# Fitting a nanobody to a bacterial YdhG-like domain

The nanobody covers a patch of strands and loops on a bacterial YdhG-like domain-containing protein, where tyrosine rings and a methionine lie among lysines and small polar residues. All structures and binding effects described here come from computation, and none is an experimental measurement.

Target sequence: MERVPQSIDDYIVQFPPETQKILQQVRETIKQAAPQAKEVISYKMPAFKQKSILVYFAAYTKHIGFYPTGSGIEAFKQEFENFKWSKGAVQFPISQPMPLGLIARITKFRVEQDSIKK

Starting nanobody: QVQLQESGGGLVQAGGSLRLSCTTSGFTDDDDAISWFRQAPGEEREFVGEIIIEIGLPRYADSVKGRFTISRDNAKNTFYLQMNSLKTEDTAVYYCARAYELEDDGGTFIYDPWGQGTQVTVSS

A model of the two together, with the target as the first chain:
Amino acid sequence: MERVPQSIDDYIVQFPPETQKILQQVRETIKQAAPQAKEVISYKMPAFKQKSILVYFAAYTKHIGFYPTGSGIEAFKQEFENFKWSKGAVQFPISQPMPLGLIARITKFRVEQDSIKK
Amino acid sequence: QVQLQESGGGLVQAGGSLRLSCTTSGFTDDDDAISWFRQAPGEEREFVGEIIIEIGLPRYADSVKGRFTISRDNAKNTFYLQMNSLKTEDTAVYYCARAYELEDDGGTFIYDPWGQGTQVTVSS
């Protein structure tokens, strides 16, 4: 039986130290951008939730996957010229400085969208 | 309400390929997934893979990684299971299902509804 991580900490500790540092930077950036959001695990990966899931993120061998949903991608896709991206996902290479400012702005956009739902 | 229908099953020789379709209607939640399962005679349903609808992120069971691919047709609300390098062990009825999480604090998923299933038979 495959184990679901119990927390974002539990997820992060399974990676190499350099990846752990990057994951903590991403996590902290999202936390500061969405101070009312709760840390959760959804689909076995880190996520931040208010009324709905705002963003997910995950580590892979060579990149961080950032998943702000389709609307987050649509609103910011012009800033993804140097990244691989798709309908609901963008990849940030671990070999480059993590674009924490962009992550924060996308997260704040998602907070605003979520706050006017229902 | 969500409705699902599989198609594309059939008989194929080992080493061959087959593409299954799951046509969907009625989705309202952005964080749902489409999951593929299979059931061989006398066995319980076995997870094959899934795709989270709004982020397009596929996940696969170890037994099919590298051979099966899940994708979506953006225009037609259809999800595909492309099965390559088929083995006789892949013989089963294949189902798609809507998957969603019950609560914030668990990894508990509910699969409801299910499609009716489509038979895949891989001959040696």
């Amino acid at each position: 039986m495959e184990r679901v991580p119990q927390s974002i900490d539990d997820y992060i500790v399974q990676f190499p130290p350099e990846t752990q540092k990057i994951l903590q930077q991403v996590r902290e950036t999202i936390k500061q951008a969405a101070p009312q959001a709760k840390e959760v695990i959804s689909y076995k990966m880190p996520a931040f939730k208010q009324k709905s899931i705002l963003v997910y993120f995950a580590a892979y061998t060579k990149h961080i996957g950032f998943y702000p949903t389709g609307s987050g991608i649509e609103a910011f896709k012009q800033e993804f010229e140097n990244f691989k991206w798709s309908k609901g996902a963008v990849q940030f290479p671990i070999s480059q400085p993590m674009p924490l400012g962009l992550i924060a702005r996308i997260t704040k956009f998602r907070v605003e969208q979520d706050s006017i739902k229902k | 309400q969500v409705q699902l229908q599989e198609s594309g099953g059939g008989l194929v020789q080992a080493g061959g390929s087959l593409r299954l379709s799951c046509t969907t209607s009625g989705f309202t939640d952005d964080d749902d997934a489409i999951s593929w399962f299979r059931q061989a005679p006398g066995e319980e349903r076995e997870f094959v893979g899934e795709i989270i609808i709004e982020i397009g992120l596929p996940r696969y069971a170890d037994s099919v990684k590298g051979r099966f691919t899940i994708s979506r047709d953006n225009a037609k609300n259809t999800f595909y299971l492309q099965m390559n390098s088929l083995k006789t062990e892949d013989t089963a009825v294949y189902y798609c299902a809507r998957a969603y999480e019950l609560e914030d604090d668990g990894g508990t998923f509910i699969y409801d509804p299910w499609g009716q299933g489509t038979q895949v038979t891989v001959s040696s």

Numbering runs sequentially along each chain and follows no antibody scheme. At the start, all three binding loops meet target Tyr43: CDR1 through Asp31 and Ala33, CDR2 through Glu50, Ile52 and Arg59, and CDR3 through Glu101 and Phe109. Every swap below is in the binder, and each mutant is built on the best design so far and compared with it.

## CDR2 and CDR1 against the target

The first mutant pairs Ile52Phe with Ile55Asn in CDR2, and the predicted effect is neutral. Ile52 rests on target Tyr43, while Ile55 lies against target Tyr56, Tyr67 and Gly88. Neither replacement holds a lasting contact, and the nanobody docks differently, so the tie says little about what the original arrangement tolerates. The starting design stays.

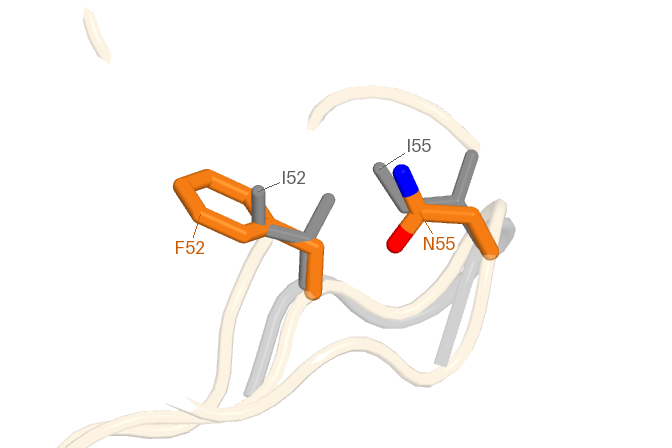
Ile55Asn and Ile52Phe, with the old binder laid onto the new pose, old side chains in gray and new ones in orange; target residues, blue in other close-ups, are too distant to draw. Only one of the repeated predictions is pictured each time, with dashes for its possible hydrogen bonds; some don't hold up in repeat predictions, and the text doesn't count them.

Gly56Asp, also in CDR2, makes the modelled interaction stronger. Glycine has no stable partner, whereas aspartate sits against target Lys87. An acidic side chain plausibly suits this lysine-bearing loop, although no salt bridge appears. Asp56 is carried forward.

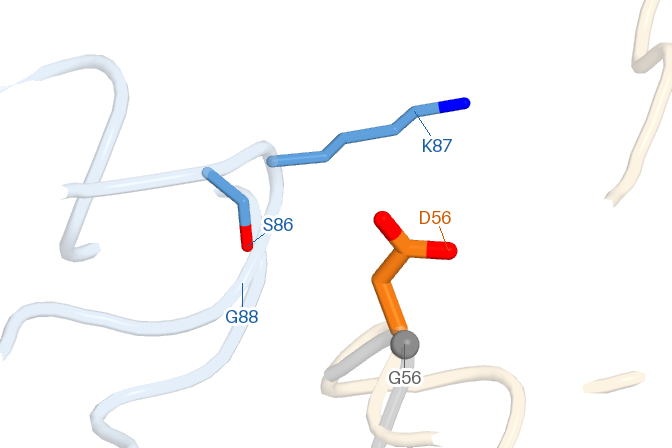
Gly56Asp beside target Ser86, Lys87 and Gly88.

Asp32Asn in CDR1 leaves predicted binding about the same. Both the acid and the amide only graze target Tyr43, which suggests that the charge matters little here. Asp32 stays.

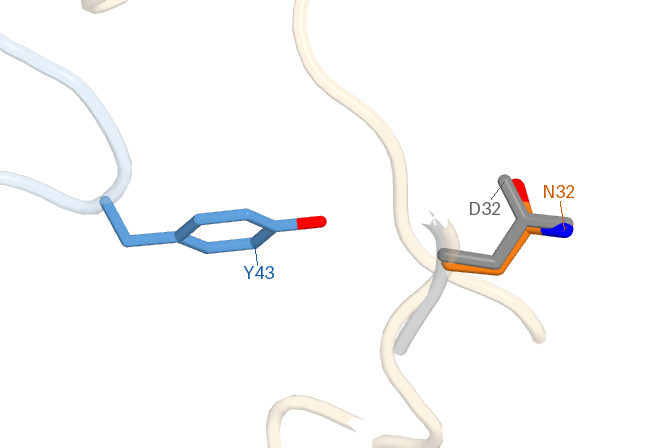
Asp32Asn with target Tyr43.

With Arg59Ile in CDR2, the nanobody is expected to be a weaker binder. Arginine lies along target Tyr43 and hydrogen-bonds to its backbone, and isoleucine does neither. The shorter side chain has no hydrogen-bond donor, which probably explains the cost. Arg59 is retained.

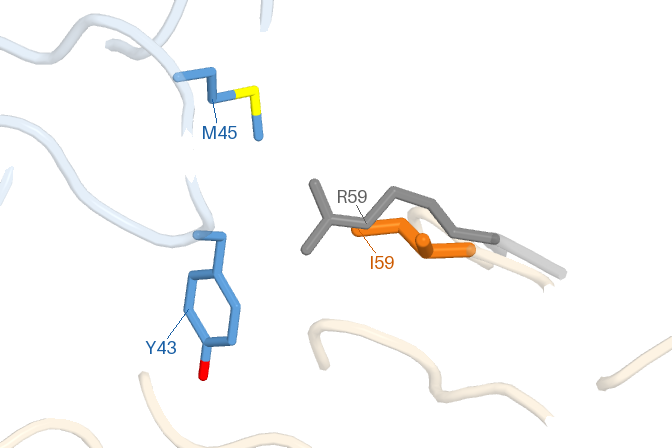
Arg59Ile near target Tyr43 and Met45.

Ile55Gln and Leu57Ile in CDR2, together with Phe109Tyr in CDR3, have a strongly negative predicted effect. Beforehand, Ile55 covers target Tyr56, Tyr67 and Thr69, Leu57 meets target Tyr67, and Phe109 meets target Tyr43. All these contacts vanish as the nanobody shifts to another pose. Lost hydrophobic packing is a likely cause, but no single swap can be blamed, and none is kept.

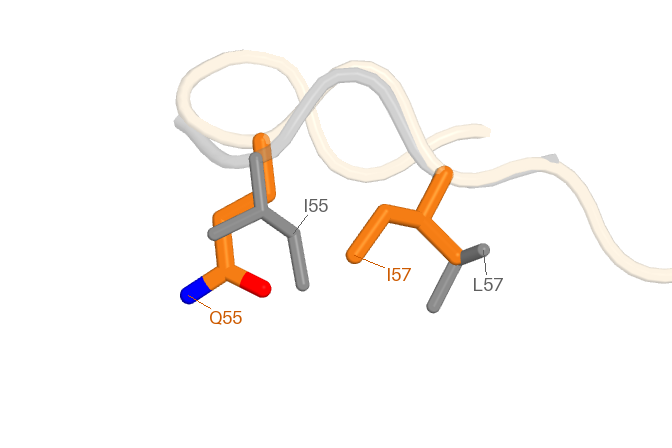
Ile55Gln and Leu57Ile, with the old binder laid onto the new pose and no target residue near enough to draw.

The CDR2 mutant Ile52Val with Leu57Trp is expected to be a much weaker binder. The original side chains touch target Tyr43 and Tyr67 respectively, but the mutant cannot be placed reliably, so its contacts are unknown. Shrinking one side chain while enlarging the other may spoil the fit. Both swaps are dropped.

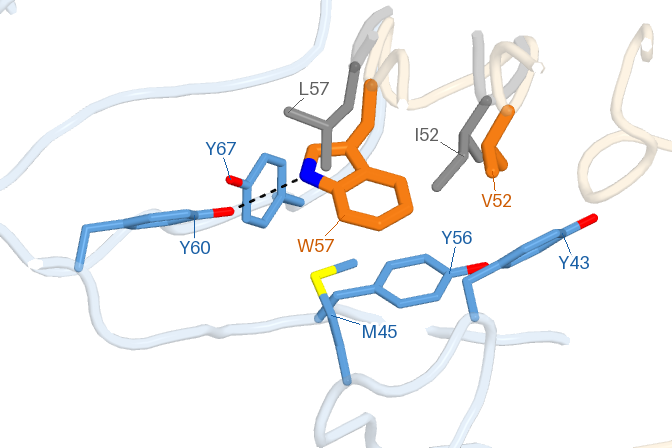
Leu57Trp and Ile52Val with target Tyr43, Met45, Tyr56, Tyr60 and Tyr67.

## CDR3 and its neighbours around target Tyr43

For Ala33Met in CDR1 with Gly106Pro in CDR3, the predicted effect is positive. Methionine still leans on target Tyr43 but lacks alanine's backbone hydrogen bond to it. Proline gives up glycine's backbone-to-backbone bond with target Ile41 and only brushes target Val4 and Ile41. These contacts do not explain the gain; proline might stiffen the loop, but neither swap is tested alone. Both enter the best design so far.

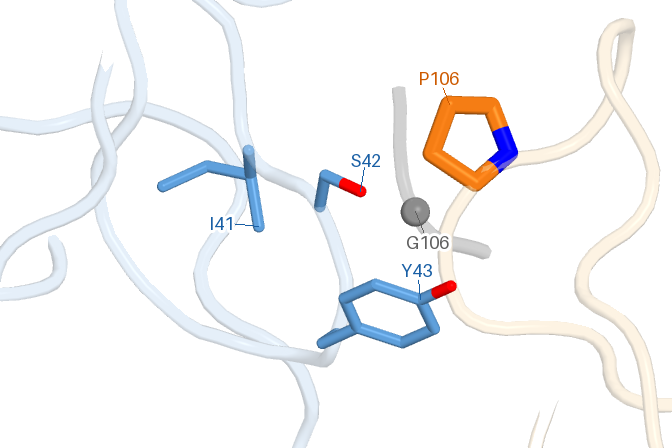
Gly106Pro beside target Ile41, Ser42 and Tyr43.

With Ala99Glu and Thr108Ile in CDR3, the modelled interaction gets weaker. Neither position has a persistent target contact before or after. Binder Glu101, however, stops resting on target Ser42, hinting at an indirect change in loop shape. The pair is set aside.

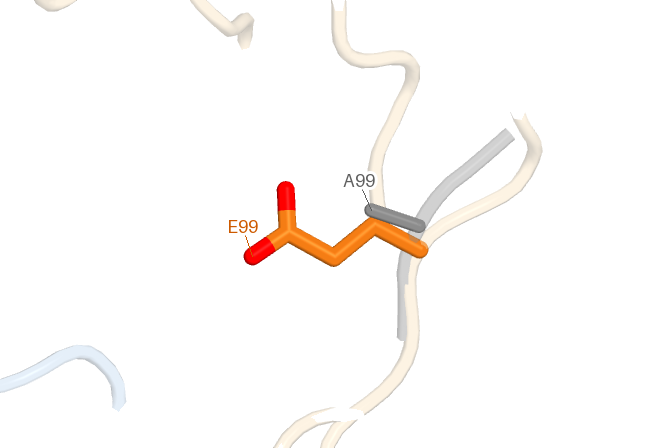
Ala99Glu, with no target residue close enough to draw.

Arg59Trp in CDR2 plus Gly107Ser in CDR3 makes the modelled interaction much weaker. Serine settles against target Val4, which glycine only skims, but tryptophan loses arginine's hydrogen bond to the target Tyr43 backbone. A hydrogen bond that binder Asp56 has by now formed with target Ser86 also disappears. The lost polar contacts probably outweigh the added packing, and neither swap is kept.

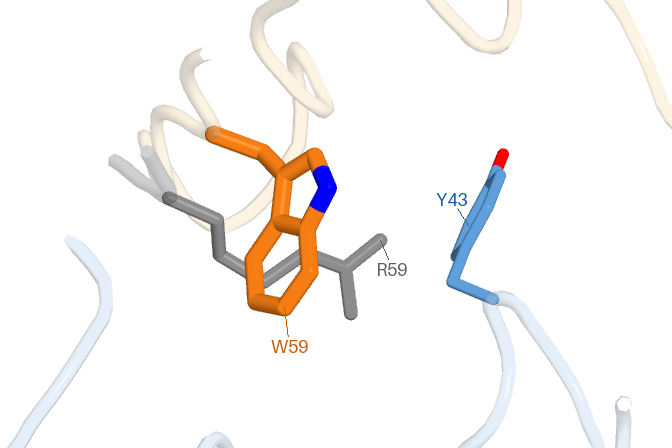
Arg59Trp with target Tyr43.

Combining Asp31Lys in CDR1 with Ala99Glu and Asp104Glu in CDR3 has a negative predicted effect. None of these positions has a steady contact in the best design so far. In the mutant, the Lys31 backbone bonds to target Tyr43, Glu99 forms a salt bridge with target Lys44, and Glu104 remains unengaged. Binder Glu54 also gains a hydrogen bond to target Tyr43. Against this, Asp56 loses its bond to target Ser86, and Glu101 loses both its bond and its packing with target Ser42. The serine contacts may be worth more than the new ones. This mutant is discarded.

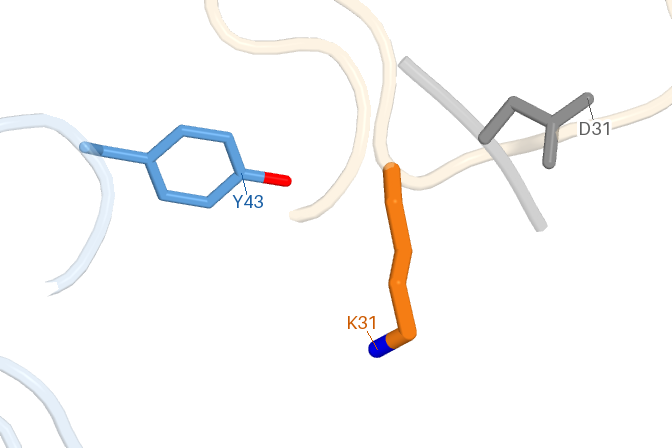
Asp31Lys next to target Tyr43.

The mutant carrying Asp31Lys, Met33Ala and Ala99Glu is expected to be a stronger binder. Lys31 again gains a backbone hydrogen bond to target Tyr43, and the restored Ala33 recovers its own while keeping the packing. Glu99 goes from no stable contact to a light touch on the same tyrosine. A better-seated CDR1 backbone is a reasonable explanation. Still, this mutant differs from the preceding one at both 33 and 104, so alanine cannot take sole credit. All three swaps are carried forward.

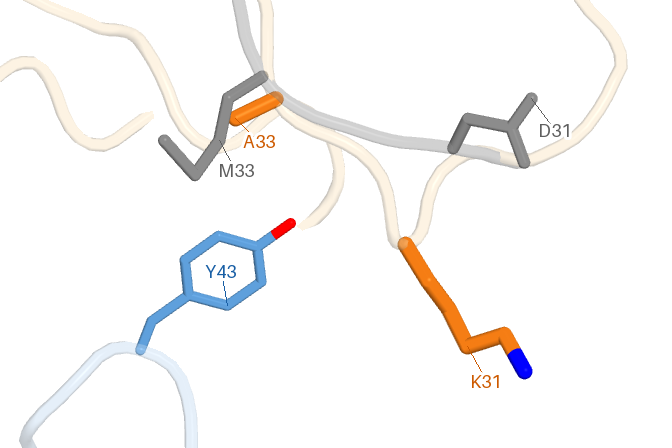
Met33Ala and Asp31Lys around target Tyr43.

Tyr100Pro in CDR3 has a large negative predicted effect. Either residue makes only glancing contact with target Tyr43, but the neighbours rearrange. The backbones of binder Glu99 and Glu101 gain bonds to that tyrosine, and Glu99 now rests on it. Meanwhile Glu101 loses its bond to the target Tyr43 backbone and its packing on target Ser42, and Asp56 lets go of target Ser86. Proline's restricted backbone probably distorts the loop here, so Tyr100 stays.

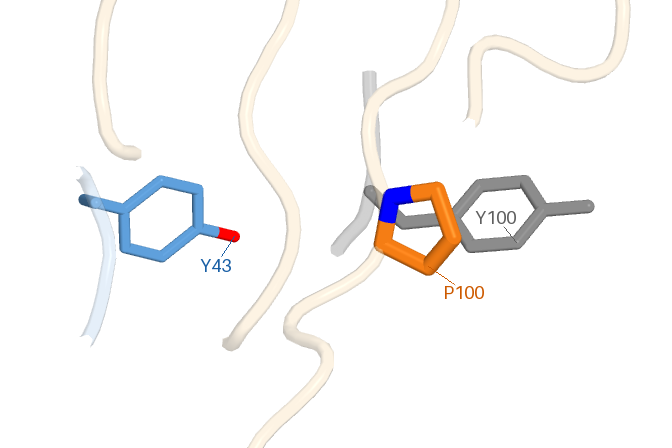
Tyr100Pro near target Tyr43.

## Acidic side chains across CDR2 and CDR3

Glu54Trp in CDR2 weakens the modelled interaction. Glutamate lies against target Thr69, and its backbone pairs with that of target Gly70. Tryptophan instead contacts target Tyr43 and hydrogen-bonds to target Tyr56. Binder Lys31 and Ala33 lose their backbone bonds to target Tyr43, and Asp56 comes off target Lys87, suggesting that the bulky ring unsettles both loops. Glu54 is retained.

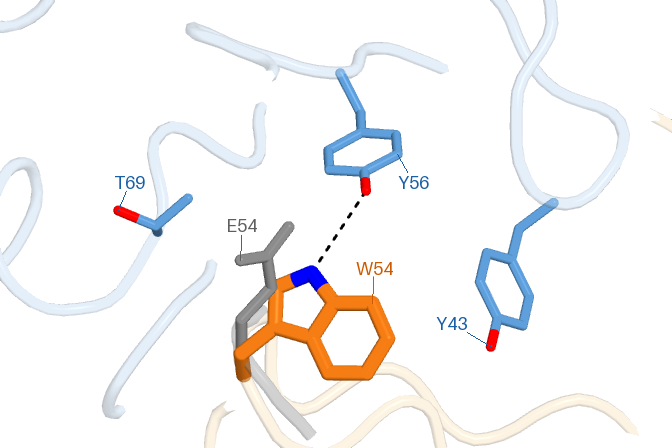
Glu54Trp among target Tyr43, Tyr56 and Thr69.

With Ala33Phe in CDR1 and Glu101Asp and Phe109Trp in CDR3, the nanobody is expected to be a far weaker binder. All three original residues engage target Tyr43; Glu101 also holds target Ser42, and Phe109 touches target Lys44. No trustworthy docking emerges for the mutant. Two larger side chains and a shorter acid could disrupt this cluster, though their effects cannot be separated. None is adopted.

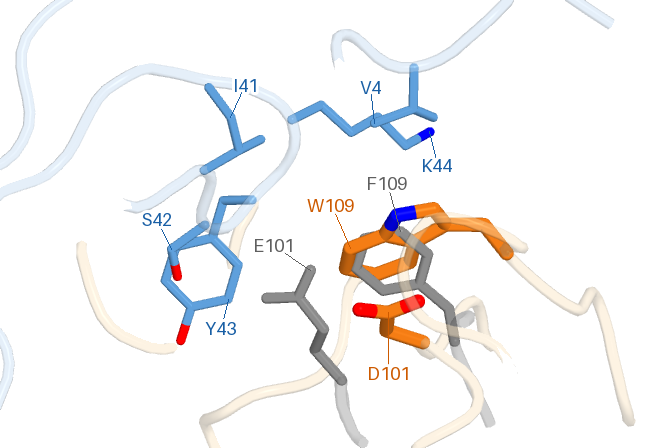
Phe109Trp and Glu101Asp with target Val4, Ile41, Ser42, Tyr43 and Lys44.

For Asp56Gln in CDR2, the predicted effect is negative. Glutamine preserves the contact with target Lys87 but loses the hydrogen bond to target Ser86, and a new backbone bond from binder Glu99 to target Tyr43 does not compensate. Aspartate outperforms both glycine and glutamine, plausibly because its length and charge suit this loop, and it stays.

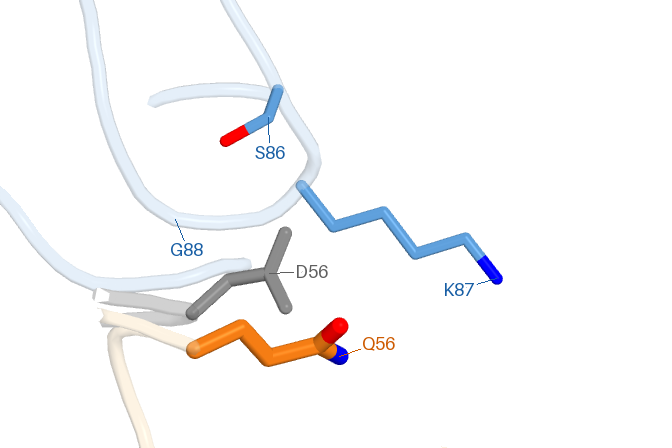
Asp56Gln beside target Ser86, Lys87 and Gly88.

When Glu54Tyr and Arg59Gly are combined in CDR2, the modelled interaction gets far weaker. Tyrosine still meets target Thr69 but loses the backbone bond to target Gly70. Glycine gives up both of arginine's contacts with target Tyr43, and binder Phe109 parts from target Lys44. The result fits the earlier losses at both positions, and neither swap is kept.

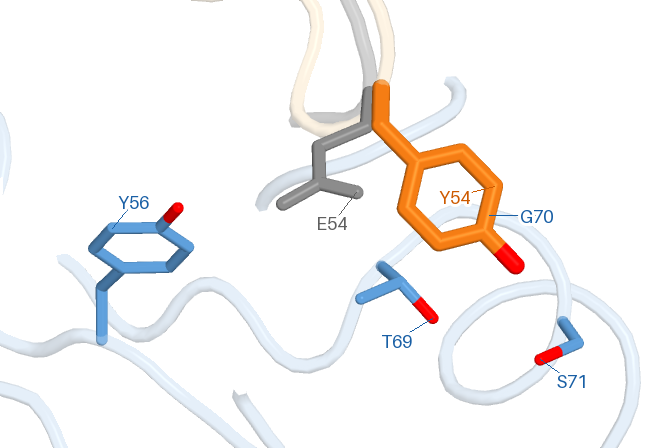
Glu54Tyr with target Tyr56, Thr69, Gly70 and Ser71.

## The whole interface

The best design overall carries Asp31Lys, Gly56Asp, Ala99Glu and Gly106Pro, with position 33 back at alanine. It is expected to be a much stronger binder than the starting nanobody, and its interface is modelled with confidence.

Final nanobody: QVQLQESGGGLVQAGGSLRLSCTTSGFTDDKDAISWFRQAPGEEREFVGEIIIEIDLPRYADSVKGRFTISRDNAKNTFYLQMNSLKTEDTAVYYCAREYELEDDPGTFIYDPWGQGTQVTVSS

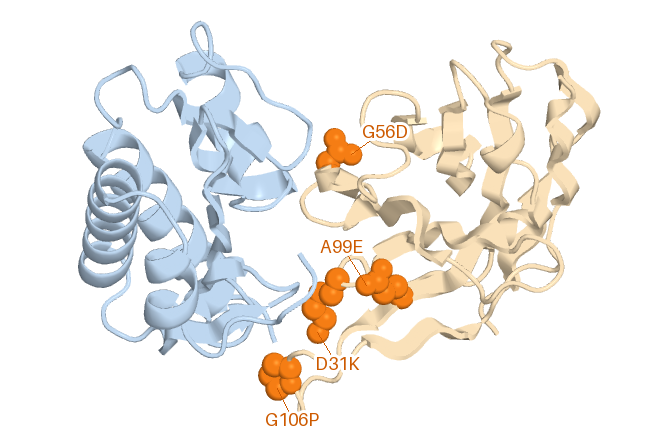
The final complex, with the target in pale blue, the binder in pale orange and side chains that differ from the start as orange spheres.

The predictions favor a binder that surrounds target Tyr43 with both packing and hydrogen bonds. In the binder, that means a small Ala33, hydrophobic Ile52 and aromatic Phe109, backbone bonds from positions 31 and 33, and long polar side chains at Arg59 and Glu101 to reach the target backbone. Glu101 also holds target Ser42, while Glu103 pairs with target Lys49.

Along CDR2, the favored design has aliphatic Ile55 and Leu57 over the patch of target Met45, Tyr56 and Tyr67, Glu54 against target Thr69 and Gly70, and a short acid at 56 for target Ser86 and Lys87. Single swaps support Glu54, Asp56, Arg59 and Tyr100; the other preferences rest on contacts or combined swaps.

The predictions argue against replacing Arg59, placing a large aromatic at 54 or putting proline at 100, and less directly against enlarging several packed side chains at once. They also disfavor new contacts that come at the expense of those with target Ser42, Ser86 or the Tyr43 backbone.